# Nanobody substitutions against an HrcA domain protein

The target is a bacterial heat-inducible transcription repressor HrcA C-terminal domain-containing protein.

Target sequence: MLSDRKKFLLETIIKEYVKTATPVSSGMLVEKYKLAVSPATVRNEMMELEEEGYIHQPHTSAGRLPTGLAYESFWQDLLTIKKRKELKEAEIKILENLFKREEAAYKQTAKTIAELANGAVFWAFHKNDLYYTGLANLFVQPEFKQVNAVCDMSGIIDRLEEIIDDIFEGLKEGEQAMIGPKNPFGNFLSTVLVKYKDKGRSGLFGIIGPMRMDYGRNLALVEFIKNKFA

Starting nanobody: QVQLVESGGGLVQAGGSLRLSCAASGFTVSDYLVAWFRRAPGKEREFVAYIISIRGHTEYTDSVKGRFTISRDHAKNTVSLQMNSLRPEDTAVYYCAKLGDRTDDGSDYWGQGTRVTVSA

Co-folded model of the target and the binder:
Amino acid sequence: MLSDRKKFLLETIIKEYVKTATPVSSGMLVEKYKLAVSPATVRNEMMELEEEGYIHQPHTSAGRLPTGLAYESFWQDLLTIKKRKELKEAEIKILENLFKREEAAYKQTAKTIAELANGAVFWAFHKNDLYYTGLANLFVQPEFKQVNAVCDMSGIIDRLEEIIDDIFEGLKEGEQAMIGPKNPFGNFLSTVLVKYKDKGRSGLFGIIGPMRMDYGRNLALVEFIKNKFA
Amino acid sequence: QVQLVESGGGLVQAGGSLRLSCAASGFTVSDYLVAWFRRAPGKEREFVAYIISIRGHTEYTDSVKGRFTISRDHAKNTVSLQMNSLRPEDTAVYYCAKLGDRTDDGSDYWGQGTRVTVSA
Repeated sequence: MLSDRKKFLLETIIKEYVKTATPVSSGMLVEKYKLAVSPATVRNEMMELEEEGYIHQPHTSAGRLPTGLAYESFWQDLLTIKKRKELKEAEIKILENLFKREEAAYKQTAKTIAELANGAVFWAFHKNDLYYTGLANLFVQPEFKQVNAVCDMSGIIDRLEEIIDDIFEGLKEGEQAMIGPKNPFGNFLSTVLVKYKDKGRSGLFGIIGPMRMDYGRNLALVEFIKNKFA
Repeated sequence: QVQLVESGGGLVQAGGSLRLSCAASGFTVSDYLVAWFRRAPGKEREFVAYIISIRGHTEYTDSVKGRFTISRDHAKNTVSLQMNSLRPEDTAVYYCAKLGDRTDDGSDYWGQGTRVTVSA
């Protein structure tokens, strides 16, 4: 269990890394967020977070970035009413306008969500009825410029339908996240998804992105889809 | 500071054309989703069109498809809405908006609006 101070620090590290994709230093945190403690105190707390497995120093001795454990903890907090985020007015108005139209608008809605999330989207409306879009948004992310990650990306395209078919029946209803090593599409990725019921049939909608995705926004996006079938 | 300034509104007869412009400062229009919204008298603000990313992906509300075209000019840092075959139902105040990005605090920013009146 993290203390309240370390939990706040971890959340701040996550939010900063989600925004910048740049490893985070104690000095930058103190200055940017005007923390009421010294950089040395923040450095010691970051060392404790690293020892507990929540943050990691990459290959060079720069700053720190969150681990899968950190993102799992952050995801669980987001599921509480106190930490849930709402979509902005403009996002809601765009999505409600597009979704209220004809059935062909499901594709336009998915494309718009992929752009809002800066990720890939899949939508399994029923068994054997899969739509996906936005894969290009993944491949331009900084995380996918590493040589070792490139080979895994082509495999995602080839196996997307197979992976979704394999996981569909085992997923529980509601909002879920599959983070990093638990992500069937690739261990550098995360998926925020929702399984919902529509007139006795199950549907599945998901957003695939890097582990540093905006989990709060993506949760709000999949909730928007779920609420259209509640 | 992010600012959006709309221009190009006015009075036009049905069937006519207008071109709205949204001048942006404090951000690069090709890096964000930029959208046009409109508010008709007595109604809520509604989505019209958006353009996003360097690739220039666009979407439109059904009532304007084929008549309106959203575009951008990187050199002038502007987003434009070309409105053709205007109808009285297009009468509204038109707003330009910059939607937030991937950040936790990605705020939406709105211009002050430009009035378009389409007479029968």

All structures and binding outcomes here are computed predictions, with no experimental measurements behind them.

## 1. Positions 100 and 108

The starting nanobody, our first baseline, receives tryptophan in place of both Gly100 and Asp108 in CDR3. The glycine grazes target Arg217, and the aspartate rests against target Lys88. Relative to the baseline, the pair makes a far poorer predicted binder. No reliable pose emerges. Two bulky rings may be hard to accommodate, but their effects cannot be separated.

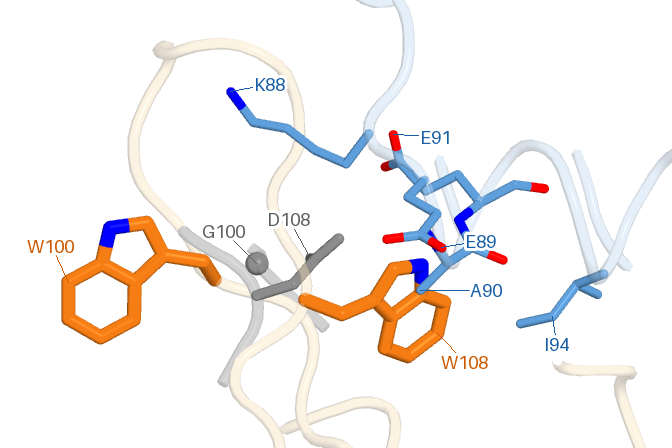
Tryptophans at 100 and 108, overlaid on the baseline pose near target Lys88 and Glu91, with old side chains gray, new ones orange and target residues blue. Here and below, any dashes link polar atoms that lie close in one sampled model; the description keeps to bonds found in a majority of the models.

## 2. Position 33

This mutant has asparagine in place of Leu33, a CDR1 residue lightly touching target Ile94 and Leu116. With this substitution, binding is expected to be much poorer. The nanobody cannot be placed confidently, so no contacts explain the loss, and the baseline stands.

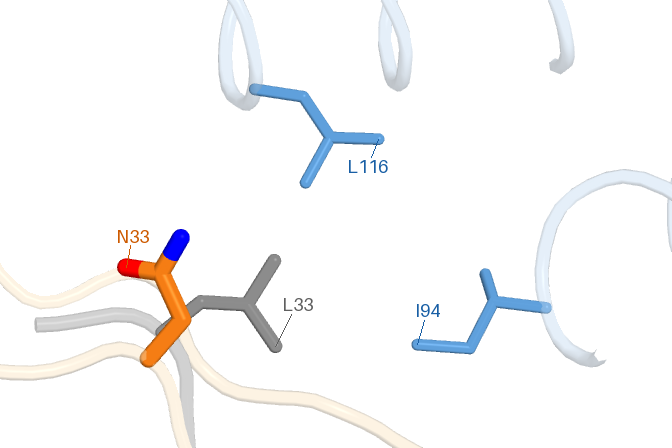
Asparagine in place of Leu33, near target Ile94 and Leu116.

## 3. Position 104

Next comes glutamate in place of Asp104, which forms salt bridges from CDR3 to target Lys15 and Lys85. The predicted effect is roughly neutral. Glutamate only brushes target Lys19 and Lys88, while binder Glu59 gains a hydrogen bond to target Gln108. The lost bridges may be worth little, as is common for exposed ion pairs. Aspartate stays.

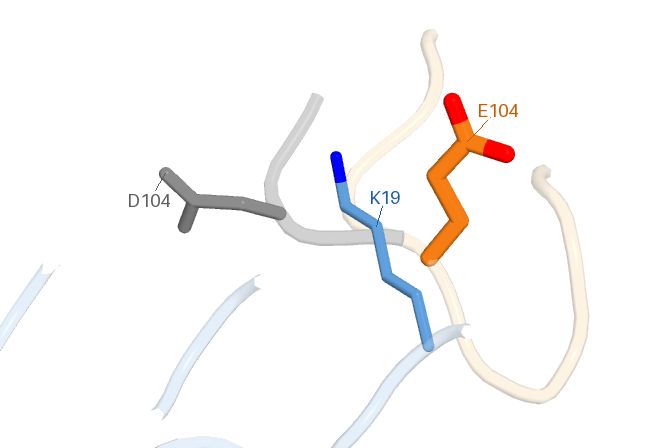
Glutamate in place of Asp104 near target Lys19, with the baseline overlaid on the mutant's pose.

## 4. Positions 57 and 100

Consider arginine in place of His57 in CDR2, with proline in place of Gly100. The histidine grazes target Lys111 and Glu115, the glycine target Arg217. Following these substitutions, the modelled complex shows improved binding, and both enter the baseline.

Arg57 lies against target Lys111. Pro100 contacts target Glu91, and its backbone hydrogen-bonds to target Arg217. Binder Glu59 also gains a salt bridge to target Arg101. Proline may steady CDR3 by restricting its backbone, although either substitution could supply the gain.

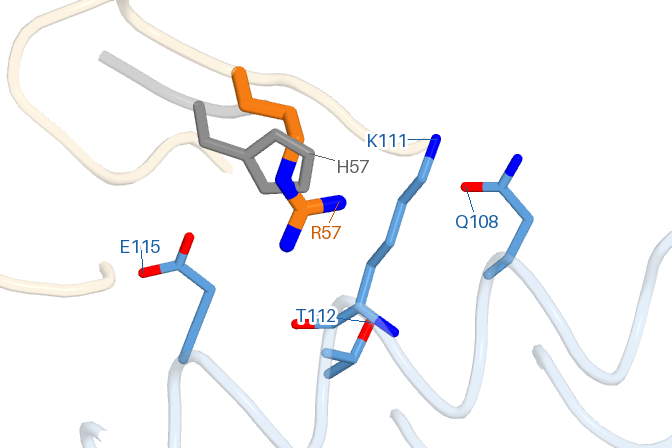
Arginine in place of His57, near target Lys111 and Glu115.

## 5. Positions 33 and 102

Asparagine in place of Leu33 now accompanies threonine in place of Arg102 in CDR3. The leucine skims target Ile94 and Leu116, and the arginine sits near target Arg212. Computationally, this mutant binds better than the baseline and replaces it.

Thr102 packs against target Val18, while Asn33 just reaches target Glu115. Binder Tyr50 gains a hydrogen bond to that glutamate, though several links to target Arg101 disappear. Relieving repulsion between the two arginines plausibly helps, but threonine is not tested alone. Asn33 fares badly in mutant 2, so its cost is either outweighed here or dependent on its surroundings.

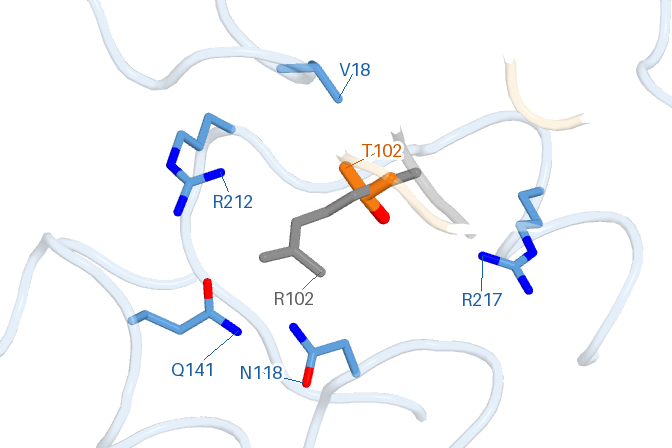
Threonine in place of Arg102, near target Val18 and Arg212.

## 6. Positions 103 and 108

CDR3 takes alanine in place of Thr103 and tyrosine in place of Asp108. The threonine hardly contacts target Lys19. The aspartate lies against target Lys88 and Ala90 and hydrogen-bonds to the backbone of target Glu89 and Ala90. The mutant is predicted to engage the target far less strongly than the baseline, and is set aside.

It has no dependable pose. Aspartate suits the exposed backbone amides at the start of a helix, an interaction tyrosine probably cannot reproduce, though the alanine may also contribute.

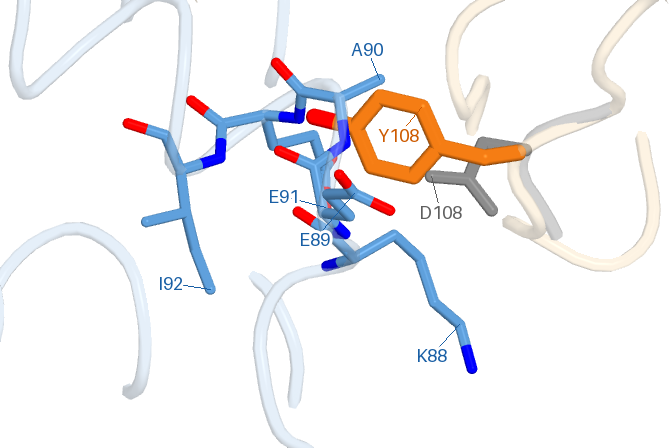
Tyrosine in place of Asp108, overlaid on the baseline pose near target Lys88, Glu89 and Ala90.

## 7. Positions 101 and 108

Here CDR3 carries glycine in place of Asp101, which grazes target Arg217, and glutamate in place of Asp108, which bonds to the start of the target helix. Relative to the baseline, these make a poorer predicted binder, and neither is kept.

The Gly101 backbone hydrogen-bonds to target Arg217. Glu108 preserves the helix hydrogen bonds but brings its charge close to target Glu89, and binder Thr102 loses target Val18. Charge repulsion or a looser loop could be responsible.

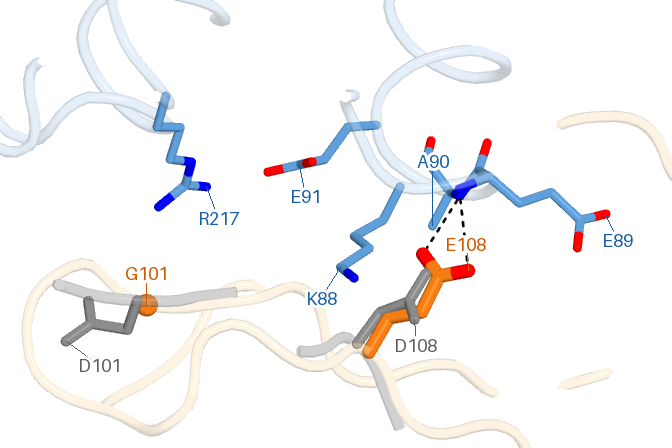
Glutamate in place of Asp108 and glycine in place of Asp101, near target Glu89 and Arg217.

## 8. Positions 35 and 104

This mutant combines glycine in place of Ala35 in CDR1 with serine in place of Asp104. The old residues lightly touch target Ile94 and Lys19, respectively. Following the substitutions, the complex shows impaired predicted binding, so the baseline holds.

Gly35 has no consistent target contact, and Ser104 still skims target Lys19. These small differences do not readily explain the decline.

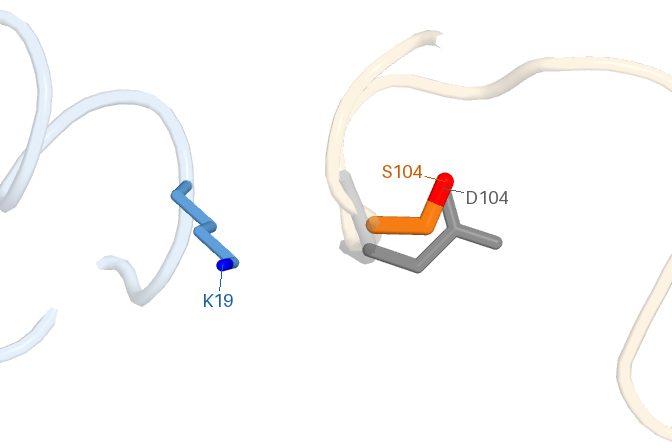
Serine in place of Asp104, near target Lys19.

## 9. Positions 100 and 103

Now take glycine in place of Pro100 and tyrosine in place of Thr103. The proline contacts target Lys88 and Glu91 and bonds through its backbone to target Arg217, while the threonine grazes target Lys19. Computationally, the mutant binds much worse than the baseline and is dropped.

Gly100 keeps only a glancing contact with target Arg217, Tyr103 meets target Lys15, and binder Thr102 leaves target Val18. This fits a stabilizing role for proline without isolating it.

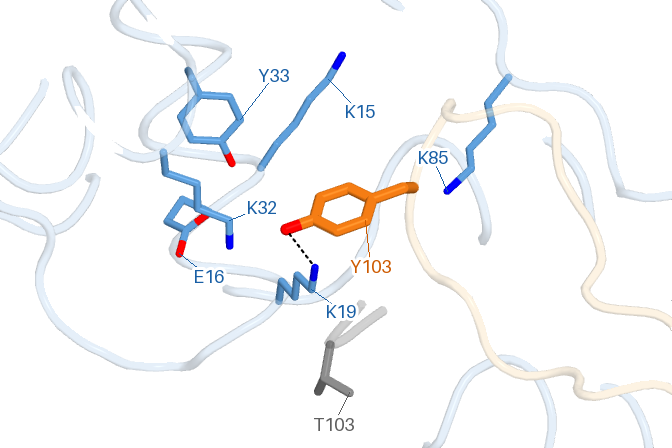
Tyrosine in place of Thr103 near target Lys15 and Lys19, with the baseline overlaid on the mutant's pose.

## 10. Position 108

The only substitution is serine in place of Asp108, the hydrogen-bond partner of the target backbone at Glu89 and Ala90. This mutant is predicted to engage the target far more weakly than the baseline, and no trustworthy pose is found.

Since serine is small, bulk cannot explain every loss at this position. The carboxylate itself probably matters, and aspartate is retained.

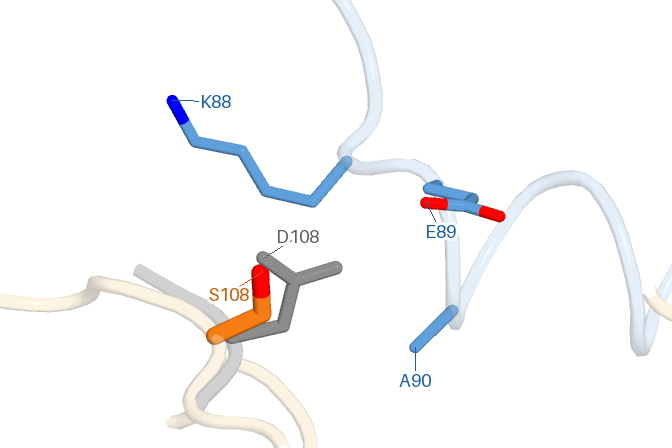
Serine in place of Asp108, overlaid on the baseline pose near target Lys88, Glu89 and Ala90.

## 11. Position 103

This mutant has tryptophan in place of Thr103, which scarcely reaches target Lys19. Relative to the baseline, it is a poorer predicted binder, so threonine stays.

The ring contacts target Val18, Lys19, Gln141 and Arg212, but binder Thr102 loses target Val18 and binder Glu59 stops packing against target Gln108. The added contacts may displace more useful ones.

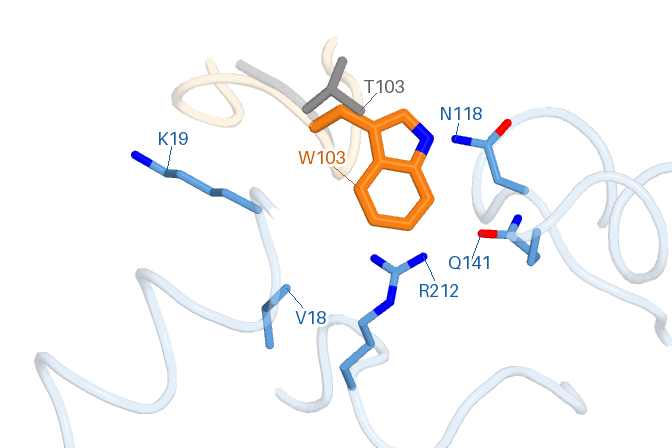
Tryptophan in place of Thr103, near target Val18, Lys19, Gln141 and Arg212.

## 12. Position 106

CDR3 receives tyrosine in place of Gly106, which brushes target Lys88. The computed effect on binding is about neutral, leaving the baseline unchanged.

Tyr106 lies against target Lys85, Lys88 and Arg217 and hydrogen-bonds to target Glu91. Perhaps the cost of desolvating and ordering these flexible, charged side chains cancels the benefit.

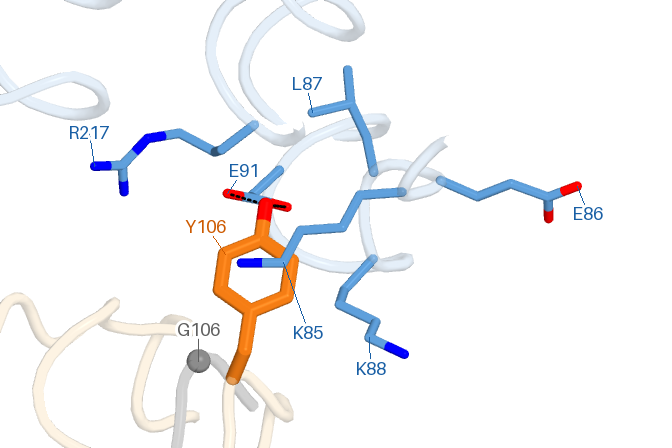
Tyrosine in place of Gly106, near target Lys85, Lys88, Glu91 and Arg217.

## 13. Positions 99 and 101

Consider tryptophan in place of Leu99 and lysine in place of Asp101, both in CDR3. The leucine packs against target Ala90 and Ile94, and the aspartate grazes target Arg217. Following these substitutions, modelled binding is impaired, and neither is carried forward.

Trp99 keeps those contacts and adds target Lys88, Glu91 and Leu116, while the Lys101 backbone bonds to target Arg217. However, binder Glu44 and Arg45 lose their salt bridge and backbone hydrogen bond to target Lys93. The larger ring may shift the framework, although the charge reversal could also matter.

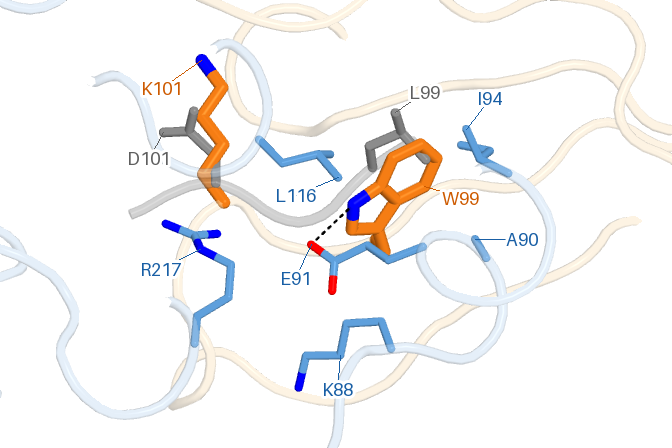
Tryptophan in place of Leu99 and lysine in place of Asp101, near target Glu91, Ile94 and Arg217.

## 14. Position 52

CDR2 takes glycine in place of Ile52, which rests against target Glu115. With this substitution, binding is expected to be better, and the mutant becomes the baseline.

Gly52 hardly touches the glutamate, but binder Asn33 now hydrogen-bonds to its backbone and binder Tyr50 packs against it. Binder Ile54 reaches target Asn137, while hydrogen bonds to target Thr112 and Gln108 are lost. Removing a branched, nonpolar side chain probably lets its neighbors settle around the charged residue.

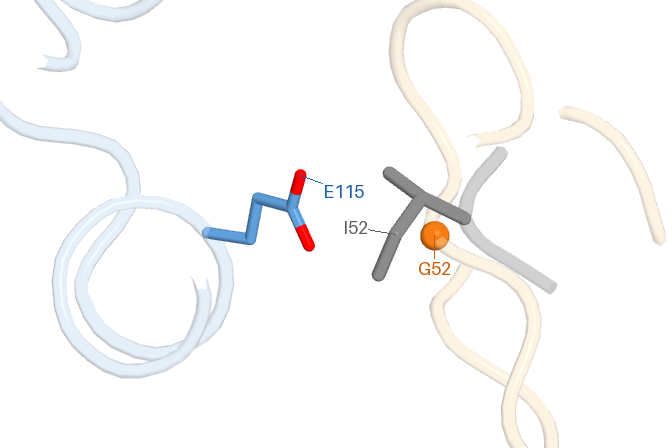
Glycine in place of Ile52, near target Glu115.

## What the predictions favor

Mutant 14 is the best overall, with predicted binding far better than the start. It carries Asn33, Gly52, Arg57, Pro100 and Thr102.

Final nanobody: QVQLVESGGGLVQAGGSLRLSCAASGFTVSDYNVAWFRRAPGKEREFVAYIGSIRGRTEYTDSVKGRFTISRDHAKNTVSLQMNSLRPEDTAVYYCAKLPDTTDDGSDYWGQGTRVTVSA

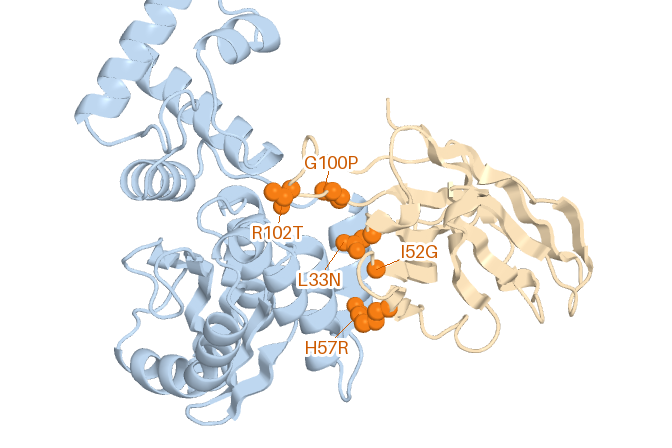
The final complex, with the target pale blue, the binder pale orange and side chains that differ from the start as orange spheres.

The predictions favor a nonpolar surface over target Ala90 and Ile94, supplied by binder Leu99 and framework residues Phe37, Phe47 and Trp110. Salt bridges surround it, including binder Glu44 to target Lys93, binder Arg57 to target Glu115, and binder Glu59 and Asp62 to target Arg101.

On the binder, single substitutions support aspartate at 108, facing the start of the target helix, and glycine at 52, beside target Glu115. Paired substitutions suggest, less certainly, rigid proline at 100, arginine at 57 and a small neutral residue at 102. Asparagine at 33 is supported only alongside the other retained substitutions.

The predictions disfavor replacing binder Asp108, and mutants with large aromatics at 99, 100 or 103 all fall behind. Extra contacts alone do not improve predicted binding, particularly when existing ones are lost in exchange.